# Designing a minibinder against HycA, one change at a time

Target, the formate hydrogenlyase regulatory protein HycA from Enterobacterales: MKVSELTEKSLFIHNKNEKLMAQWATYKSSLIKATTSSRLKIFHEFSCGDGDSVNFTVFDHFMVEIRLAGEFYSKTIQYGLRLSGGDEDRFVELGRATFDDEGILDGRVSNRDRDGVLEHYLEKIQSLYDTLYHAMQDSRPLHEVLFARWGGNLPA

Starting binder, a 68-residue minibinder: GKVIIASKNGEPITPKTDYVEFILIDGIYKVYVIEKGERFYLGKIKTEEEIKKVLKYFPDYSVVIEEN

Structure prediction before any mutation:
Amino acid sequence: MKVSELTEKSLFIHNKNEKLMAQWATYKSSLIKATTSSRLKIFHEFSCGDGDSVNFTVFDHFMVEIRLAGEFYSKTIQYGLRLSGGDEDRFVELGRATFDDEGILDGRVSNRDRDGVLEHYLEKIQSLYDTLYHAMQDSRPLHEVLFARWGGNLPA
Amino acid sequence: GKVIIASKNGEPITPKTDYVEFILIDGIYKVYVIEKGERFYLGKIKTEEEIKKVLKYFPDYSVVIEEN
């Protein structure tokens, strides 16, 4: 194998990874701006998390975390609800997405399209709103609903 | 209270400047995003050290004002 061929492959791998990580960074910024500047009443408040995730408190009670997962070259975005399951944190997946090095979410939404990013995000977390809405309509205690649906409780 | 402002590309603050504003009120920094002259509440943070964490989500923004 020629050294020049190895170098070309190395650059391709490096550049691809750099593009993916840049698109993740763009997505995080776009999502925060989209939820913050939206006139929709979704009751999100940004909070600082540790590491590389985006964190929101919804209705001052529910902690939603958006985090990067997947493999080195096949990235997945996880949308989760953080709950307590006894002596440990629980991350309950509400939805997931993929993106490519051009920043297209699920093959259909550009991470630079703020309205599209917001709509796409709300689709991924809609089960939180659906679950709460129906539980309230049925007058169910919150702890029963969270345990039955996701096996956890709000953190202390 | 203390006010810290980070603008996009470090630009001076004008009515057209996009920026993030951190205002210390009653021991808590309230955080606002200003875009195209509109002010949006982002959230709150407890410490000045957390400002850098917030700004990681606004990579082209730089602090241009720091007043007590």

Both the structures and the binding effects described here were computed, not measured; however plausible, they are only predictions.

## The site and the starting interface

The site on HycA combines a helix, a strand and nearby loops. The target's helix offers Lys28, Ser29, Ile32, Lys33, Thr36 and Ser37, with Arg39 just beyond it and Arg114 on another helix. Its strand residues Glu45 to Gly49 lie alongside, followed by the loop at Gly51 and another strand at Ser53 and Val54. The surface is therefore partly greasy, partly charged, with a strand edge open to pairing.

The starting binder met it with two strands and a helix. On strand 3, Val33 packed against the target's Thr36 and Glu35 formed a salt bridge with Arg114. On strand 4, Glu38 paired with Arg39, Phe40 covered Thr36 and Ser37, Tyr41 met Glu45, and Leu42 paired backbone to backbone with Phe46. From the binder's helix, Tyr57 reached into the groove around Ile32 and Phe46, with Phe58 next to it over Lys33.

Each candidate below was built on the baseline, meaning the best design up to that point.

## Loop positions 18 and 8

The first candidate carried p.Asp18Asn, in a binder loop. It was predicted to bind better than the starting design and became the baseline. Neither Asp18 nor Asn18 touched the target steadily. Elsewhere, Glu50 now packed on Cys48, the Lys53 side chain hydrogen-bonded to the backbone of Gly49, and Phe58 reached Ile32, while Tyr57 let go of Val54. The change removes a negative charge, but the contacts do not show how that would lead to these shifts.

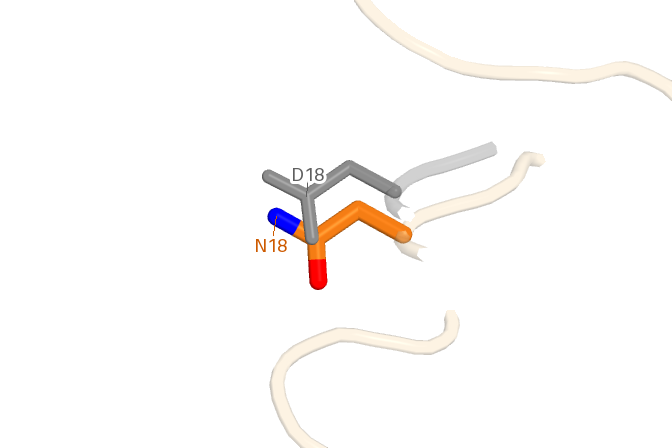
Close-up of p.Asp18Asn, with the old side chain in gray and the new one in orange; target residues would be blue, but none is close enough to be drawn. Only one of the repeated predictions is pictured each time, with dashes for its possible hydrogen bonds; the discussion ignores those that don't recur across predictions.

Next came p.Lys8Pro, in another loop. This candidate was predicted to bind about as well as the baseline, which stayed in place. Position 8 had no steady contact with the target before or after, which fits the flat result.

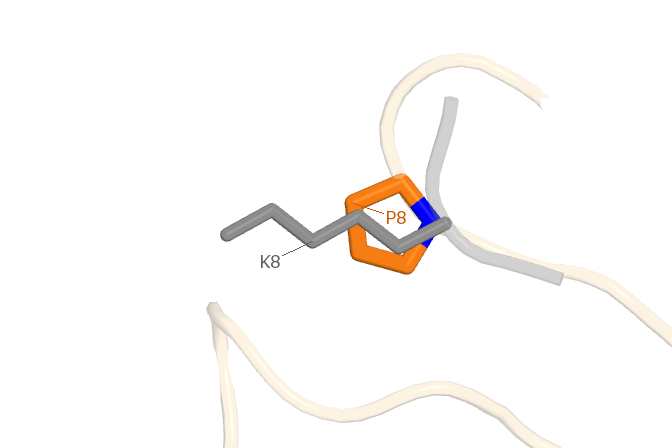
Close-up of p.Lys8Pro, with no target residue close enough to be drawn.

## The binder's helix and strand 3

Another candidate combined two helix changes, p.Glu50Val/p.Tyr57Glu. It was predicted to bind far worse, and the baseline was kept. In the baseline, Glu50 lay on Cys48, while Tyr57 packed on Lys28, Ser29, Ile32 and Phe46 and its backbone hydrogen-bonded to Ser29. The model could not place the new complex reliably, so the replacement contacts cannot be read. Putting a charged side chain where an aromatic ring had covered Ile32 and Phe46 probably hurt, though the pair does not separate the two changes.

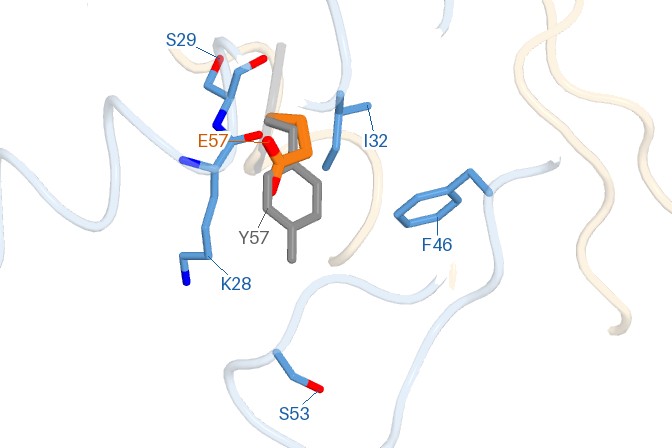
Close-up of p.Tyr57Glu, the variant laid onto the earlier design's pose, with Lys28, Ser29, Ile32, Phe46 and Ser53 of the target.

On strand 3, p.Tyr29Trp was tried alone. Predicted binding was essentially unchanged, so the baseline stood. Neither aromatic side chain touched the target steadily. The Lys53 bond to the backbone of Gly49 disappeared, apparently at little cost.

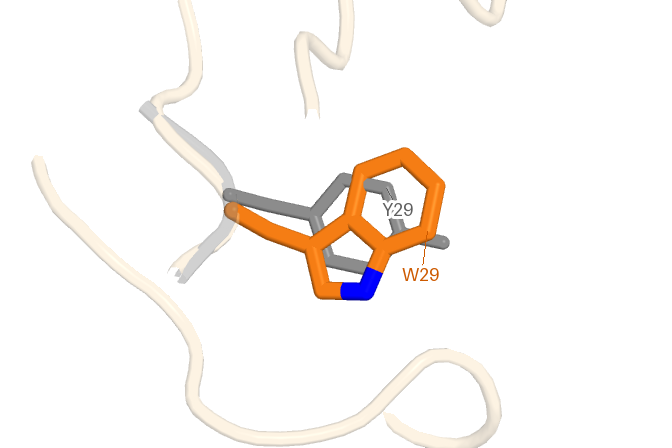
Close-up of p.Tyr29Trp, with no target residue close enough to be drawn.

## Strands 3 and 4, facing Thr36 and Arg39

The candidate p.Val33Ala/p.Glu38Thr was predicted to bind far worse and was not carried forward. Val33 had packed on Thr36, and Glu38 had formed a salt bridge with Arg39. Alanine offers less surface and threonine has no charge, so both contacts were likely weakened. The predicted pose was too uncertain to confirm this or to divide the blame.

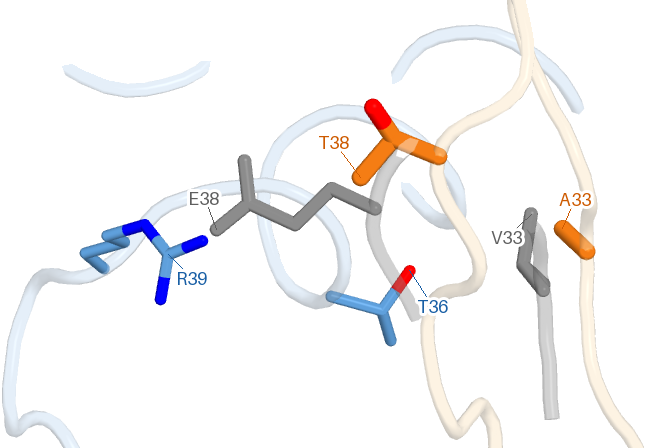
Close-up of p.Val33Ala/p.Glu38Thr, with Thr36 and Arg39 of the target.

With p.Glu38Ala/p.Phe58His, the candidate was again predicted to bind far worse than the baseline, which remained. Alanine cannot replace the charge opposite Arg39. Histidine is a smaller, more polar ring than the phenylalanine that had covered Ile32 and Lys33. Either loss could matter, but no trustworthy pose came out to show which did.

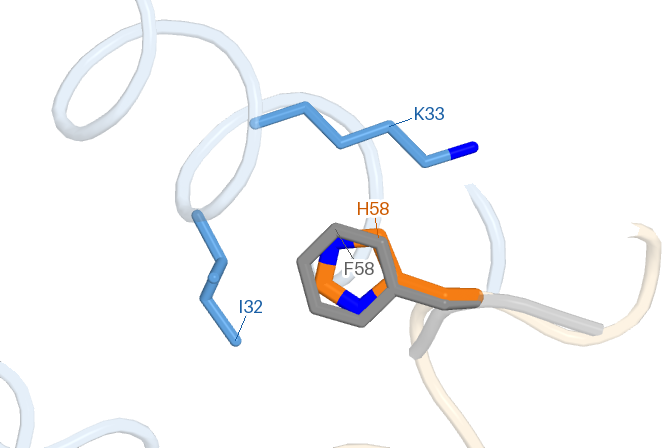
Close-up of p.Phe58His, the variant laid onto the earlier design's pose, with Ile32 and Lys33 of the target.

A single change, p.Glu38Tyr, then tested the Arg39 contact by itself. The candidate was predicted to bind worse, leaving the baseline as it was. Tyr38 made no steady contact with the target. A neutral ring cannot form the salt bridge that Glu38 made, and its extra size did not compensate.

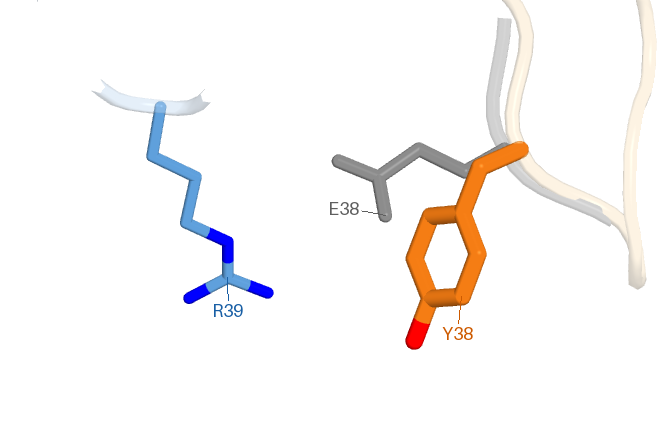
Close-up of p.Glu38Tyr, with Arg39 of the target.

## Glu35, the Arg114 end and a loop

Also tried alone was p.Glu35Asp, which was predicted to bind far worse; the baseline held. Asp35 still formed the salt bridge with Arg114. However, Tyr61 lost its hydrogen bond to the same arginine, and Lys53 lost its bond to the backbone of Gly49. Aspartate is shorter than glutamate, so it may hold Arg114 in a less favorable arrangement.

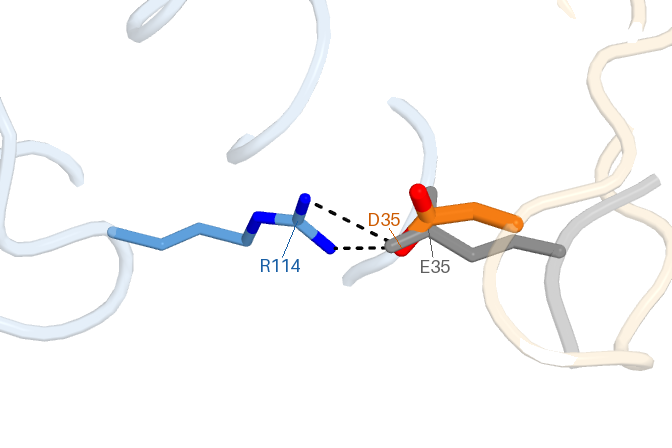
Close-up of p.Glu35Asp, with Arg114 of the target.

In a binder loop, p.Pro15Glu was predicted to make no real difference, and the baseline did not change. Neither residue had a steady target contact, so even an added negative charge seems to be tolerated here.

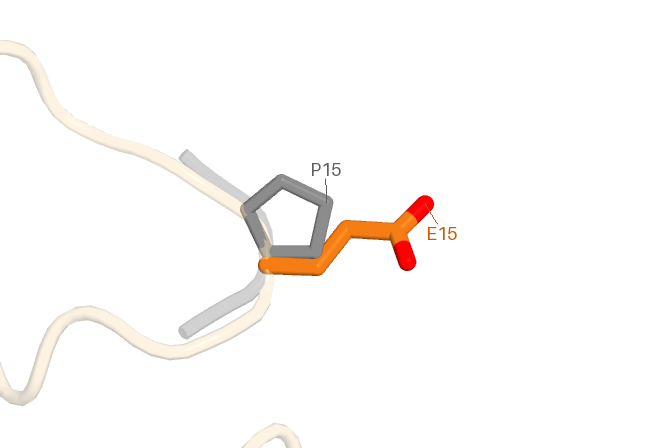
Close-up of p.Pro15Glu, with no target residue close enough to be drawn.

The next candidate returned to Arg114 with p.Glu35Pro/p.Tyr61Phe. It was predicted to bind far worse, so the baseline was retained. Glu35 had supplied a salt bridge to Arg114 and Tyr61 a hydrogen bond, along with packing on Lys33. Proline has no charge and phenylalanine no hydroxyl, and neither new residue kept a steady contact. Losing both partners of Arg114 is a likely reason, though their shares are unknown.

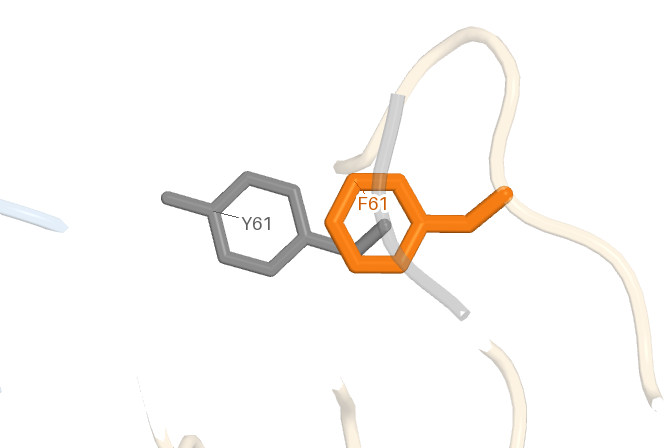
Close-up of p.Tyr61Phe, the old binder laid onto the new pose, with no target residue close enough to be drawn.

## Strand 4, from Arg39 to Phe46

At position 38 again, p.Glu38Gly was predicted to bind far worse than the baseline, which was left unchanged. Glycine has no side chain to offer Arg39, and the salt bridge was gone. Tyr61 also lost its contacts with Lys33 and Arg114, and Lys53 its bond to Gly49, so the damage extended beyond the one position.

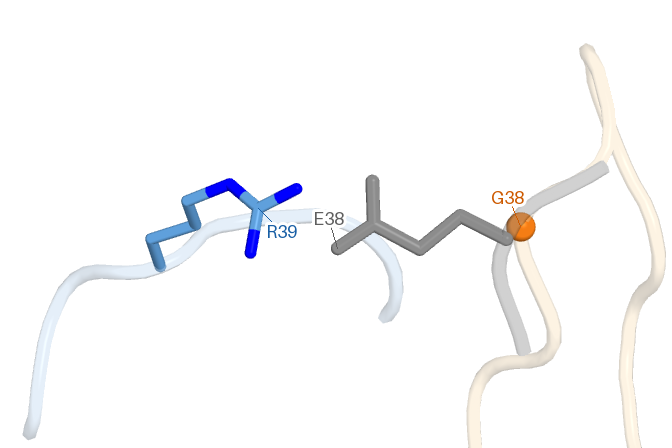
Close-up of p.Glu38Gly, with Arg39 of the target.

The candidate p.Leu42Ile/p.Phe58Tyr was predicted to bind worse and was set aside. Ile42 kept Thr36 and the backbone pairing with Phe46 but no longer packed on the Phe46 side chain. Tyr58 stayed on Lys33 but lost Ile32. A new backbone pairing between Lys44 and Phe46 did not make up for this. Reduced greasy contact is a plausible cause, shared between the two changes.

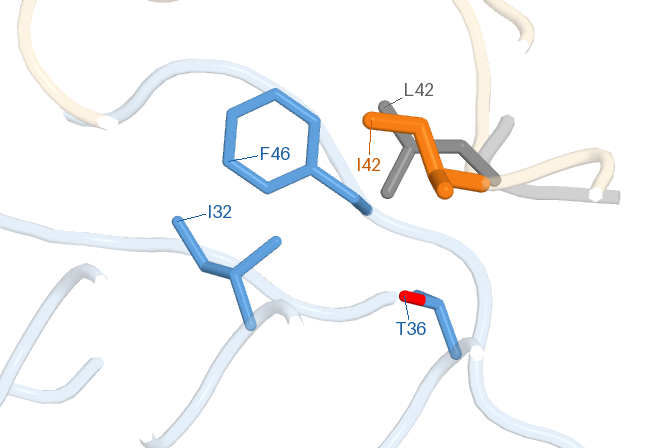
Close-up of p.Leu42Ile, with Ile32, Thr36 and Phe46 of the target.

In p.Phe40Leu/p.Asp60Glu, one change lay on strand 4 and the other in a loop without steady target contact. The candidate was predicted to bind far worse, and the baseline survived. Leu40 still packed on Thr36 and Ser37, so its listed neighbors do not explain the size of the drop; the loss of an aromatic ring may contribute. Elsewhere, Glu50 left Cys48, Phe58 left Ile32, and Lys53 exchanged its Gly49 bond for a salt bridge with Asp50.

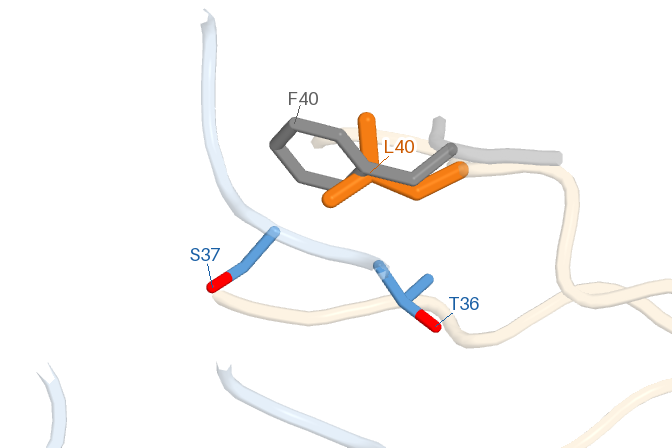
Close-up of p.Phe40Leu, with Thr36 and Ser37 of the target.

Next, p.Tyr29Trp/p.Leu42Met joined the tryptophan seen earlier to a new residue on strand 4. It was predicted to bind better and became the new baseline. Met42 kept Thr36, Phe46 and the backbone pairing, and added Ile32. Lys44 gained packing on Glu45 and backbone pairing with Phe46, while Lys53 gained a bond to the backbone of Gly51. Methionine's long, flexible, greasy side chain probably suits this patch. Since Trp29 alone had been neutral, Met42 seems to matter, either by itself or together with Trp29.

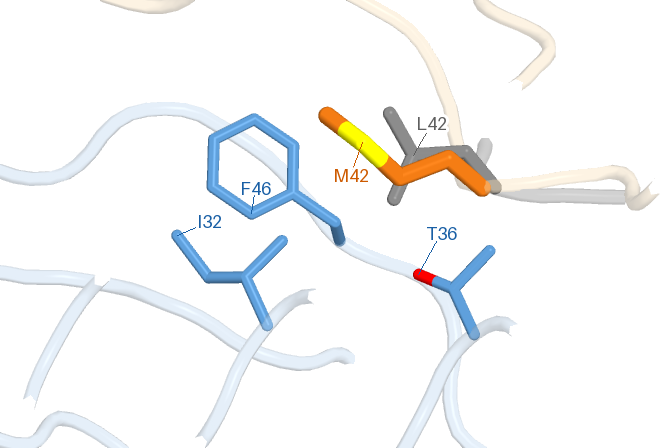
Close-up of p.Leu42Met, with Ile32, Thr36 and Phe46 of the target.

## Strand 4 and the helix, from Glu45 to Asp50

Against this new baseline, p.Ile45Tyr was predicted to bind far worse and was not kept. Ile45 had only grazed Phe46 and Cys48. Tyr45 did more locally, packing on Ser47 and hydrogen-bonding to the backbone of Phe46. Yet Lys44 lost both its packing and its backbone pairing, and Glu50 left Cys48. The larger ring may have pushed these neighbors out of place.

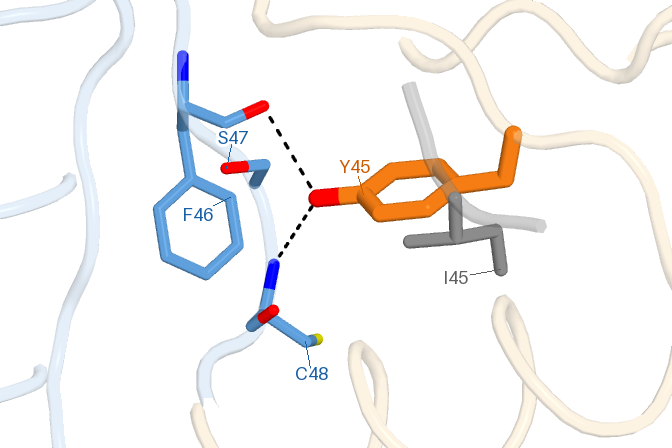
Close-up of p.Ile45Tyr, with Phe46, Ser47 and Cys48 of the target.

Two polar contacts were altered together in p.Glu35Ile/p.Tyr41Leu, a candidate predicted to bind worse than the baseline, which therefore stayed. Ile35 only brushed Ser37 and Arg114, and Leu41 was similarly loose against Thr36 and Glu45. Neither greasy side chain can replace the salt bridge to Arg114 or the hydrogen bond to Glu45. A new bond from Tyr57 to the backbone of Ser53 was not enough to offset that.

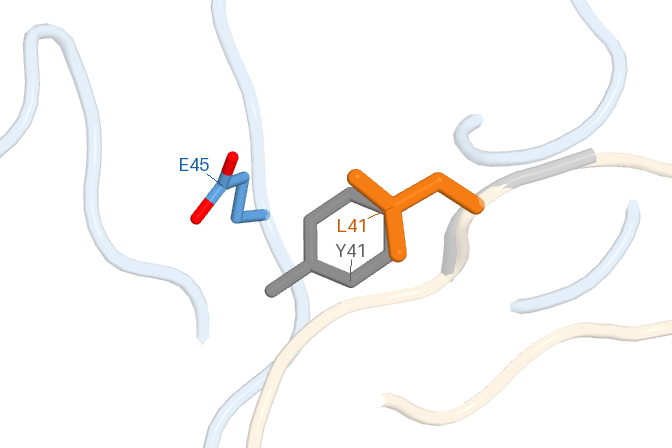
Close-up of p.Tyr41Leu, with Glu45 of the target.

For p.Glu35Gln/p.Glu50Tyr, the prediction was again worse binding, with no change of baseline. Gln35 still hydrogen-bonded to Arg114 but, being neutral, could not form a salt bridge. Tyr50 actually gained contacts, packing on Cys48 and Asp50 and hydrogen-bonding to Asp50. Meanwhile Lys44 lost Glu45, Tyr57 lost Val54 and Tyr61 lost Lys33. The missing charge at position 35 is a reasonable suspect, but not an isolated one.

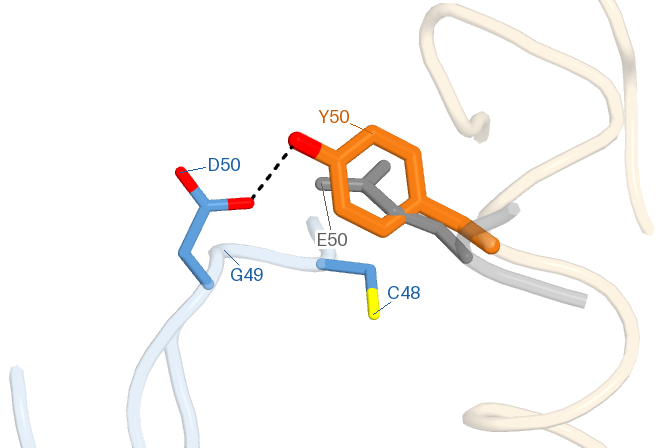
Close-up of p.Glu50Tyr, with Cys48, Gly49 and Asp50 of the target.

The helix pair p.Glu50Gly/p.Val54Leu was predicted to bind far worse, and the baseline was kept. Gly50 hardly met Cys48, while Leu54 still packed on Phe46 as Val54 had. Lys44 lost its packing and backbone pairing, and Tyr57 came off Phe46. Removing the side chain at position 50 may have loosened this edge, but the larger leucine could also have played a part.

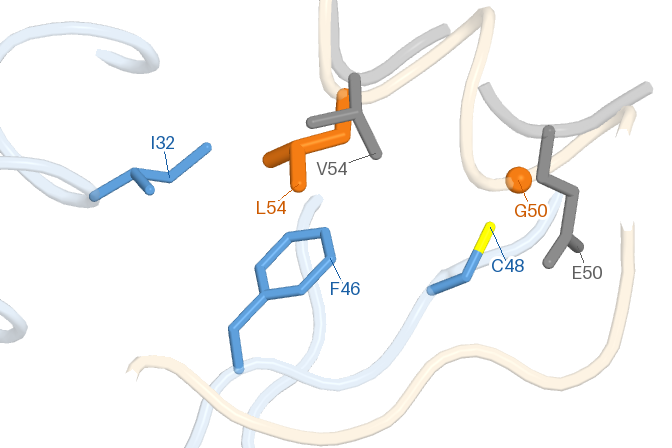
Close-up of p.Val54Leu/p.Glu50Gly, with Ile32, Phe46 and Cys48 of the target.

The last candidate was p.Glu35Asp/p.Met42Leu. It was predicted to bind far worse and was not adopted. Asp35 kept the salt bridge and added Ser37, while Leu42 lost Ile32. Lys44 and Lys53 also gave up contacts with the strand edge and Gly51. The shorter acid had already scored a large predicted loss alone on the earlier baseline, so it probably contributed here too.

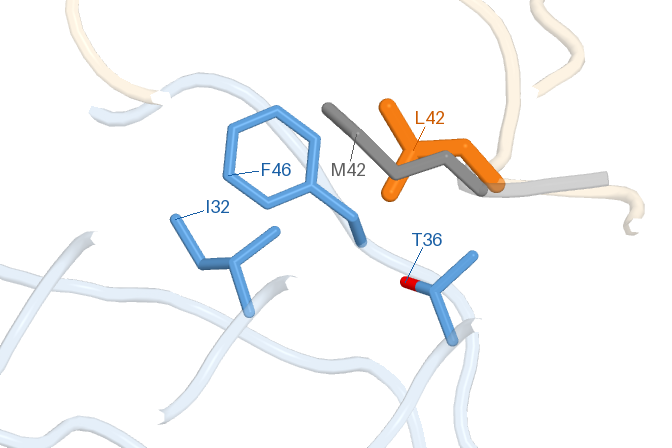
Close-up of p.Met42Leu, with Ile32, Thr36 and Phe46 of the target.

## The final complex

The best design overall was the baseline carrying Asn18, Trp29 and Met42. It was predicted to bind far better than the starting binder, with a confidently modelled interface.

Final design: GKVIIASKNGEPITPKTNYVEFILIDGIWKVYVIEKGERFYMGKIKTEEEIKKVLKYFPDYSVVIEEN

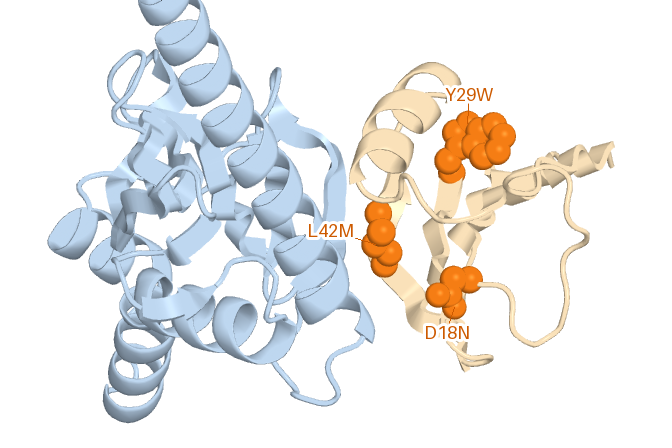
The whole final complex, with the target in pale blue, the binder in pale orange and the side chains that differ from the start as orange spheres.

## What this target wants from a binder

The predictions favor an acid of the right length at two positions. Glutamate at 35 faces the target's Arg114, and even aspartate was costly there. Glutamate at 38 faces Arg39, and both single replacements, tyrosine and glycine, were predicted to weaken binding.

Between them and the helix, the predictions favor greasy side chains over Thr36, Ile32 and Phe46. Methionine at 42 looks best so far, ahead of leucine and isoleucine, though it was never tested alone. Phe40, Tyr57 and Phe58 appear to be worth keeping as aromatics, and Val33 as it is, but the evidence comes from paired changes. The same doubt applies to Tyr41 opposite Glu45, Tyr61 near Arg114, and Glu50 and Val54 on the helix. At position 45, a bulky tyrosine is best avoided.

Positions 8, 15 and 29 tolerated single changes with little predicted effect, so they leave room for other needs. Asn18 is favored, for reasons the contacts do not reveal. Finally, a new local contact is not a gain in itself: Tyr45 and Tyr50 both made some, in candidates predicted to bind less well.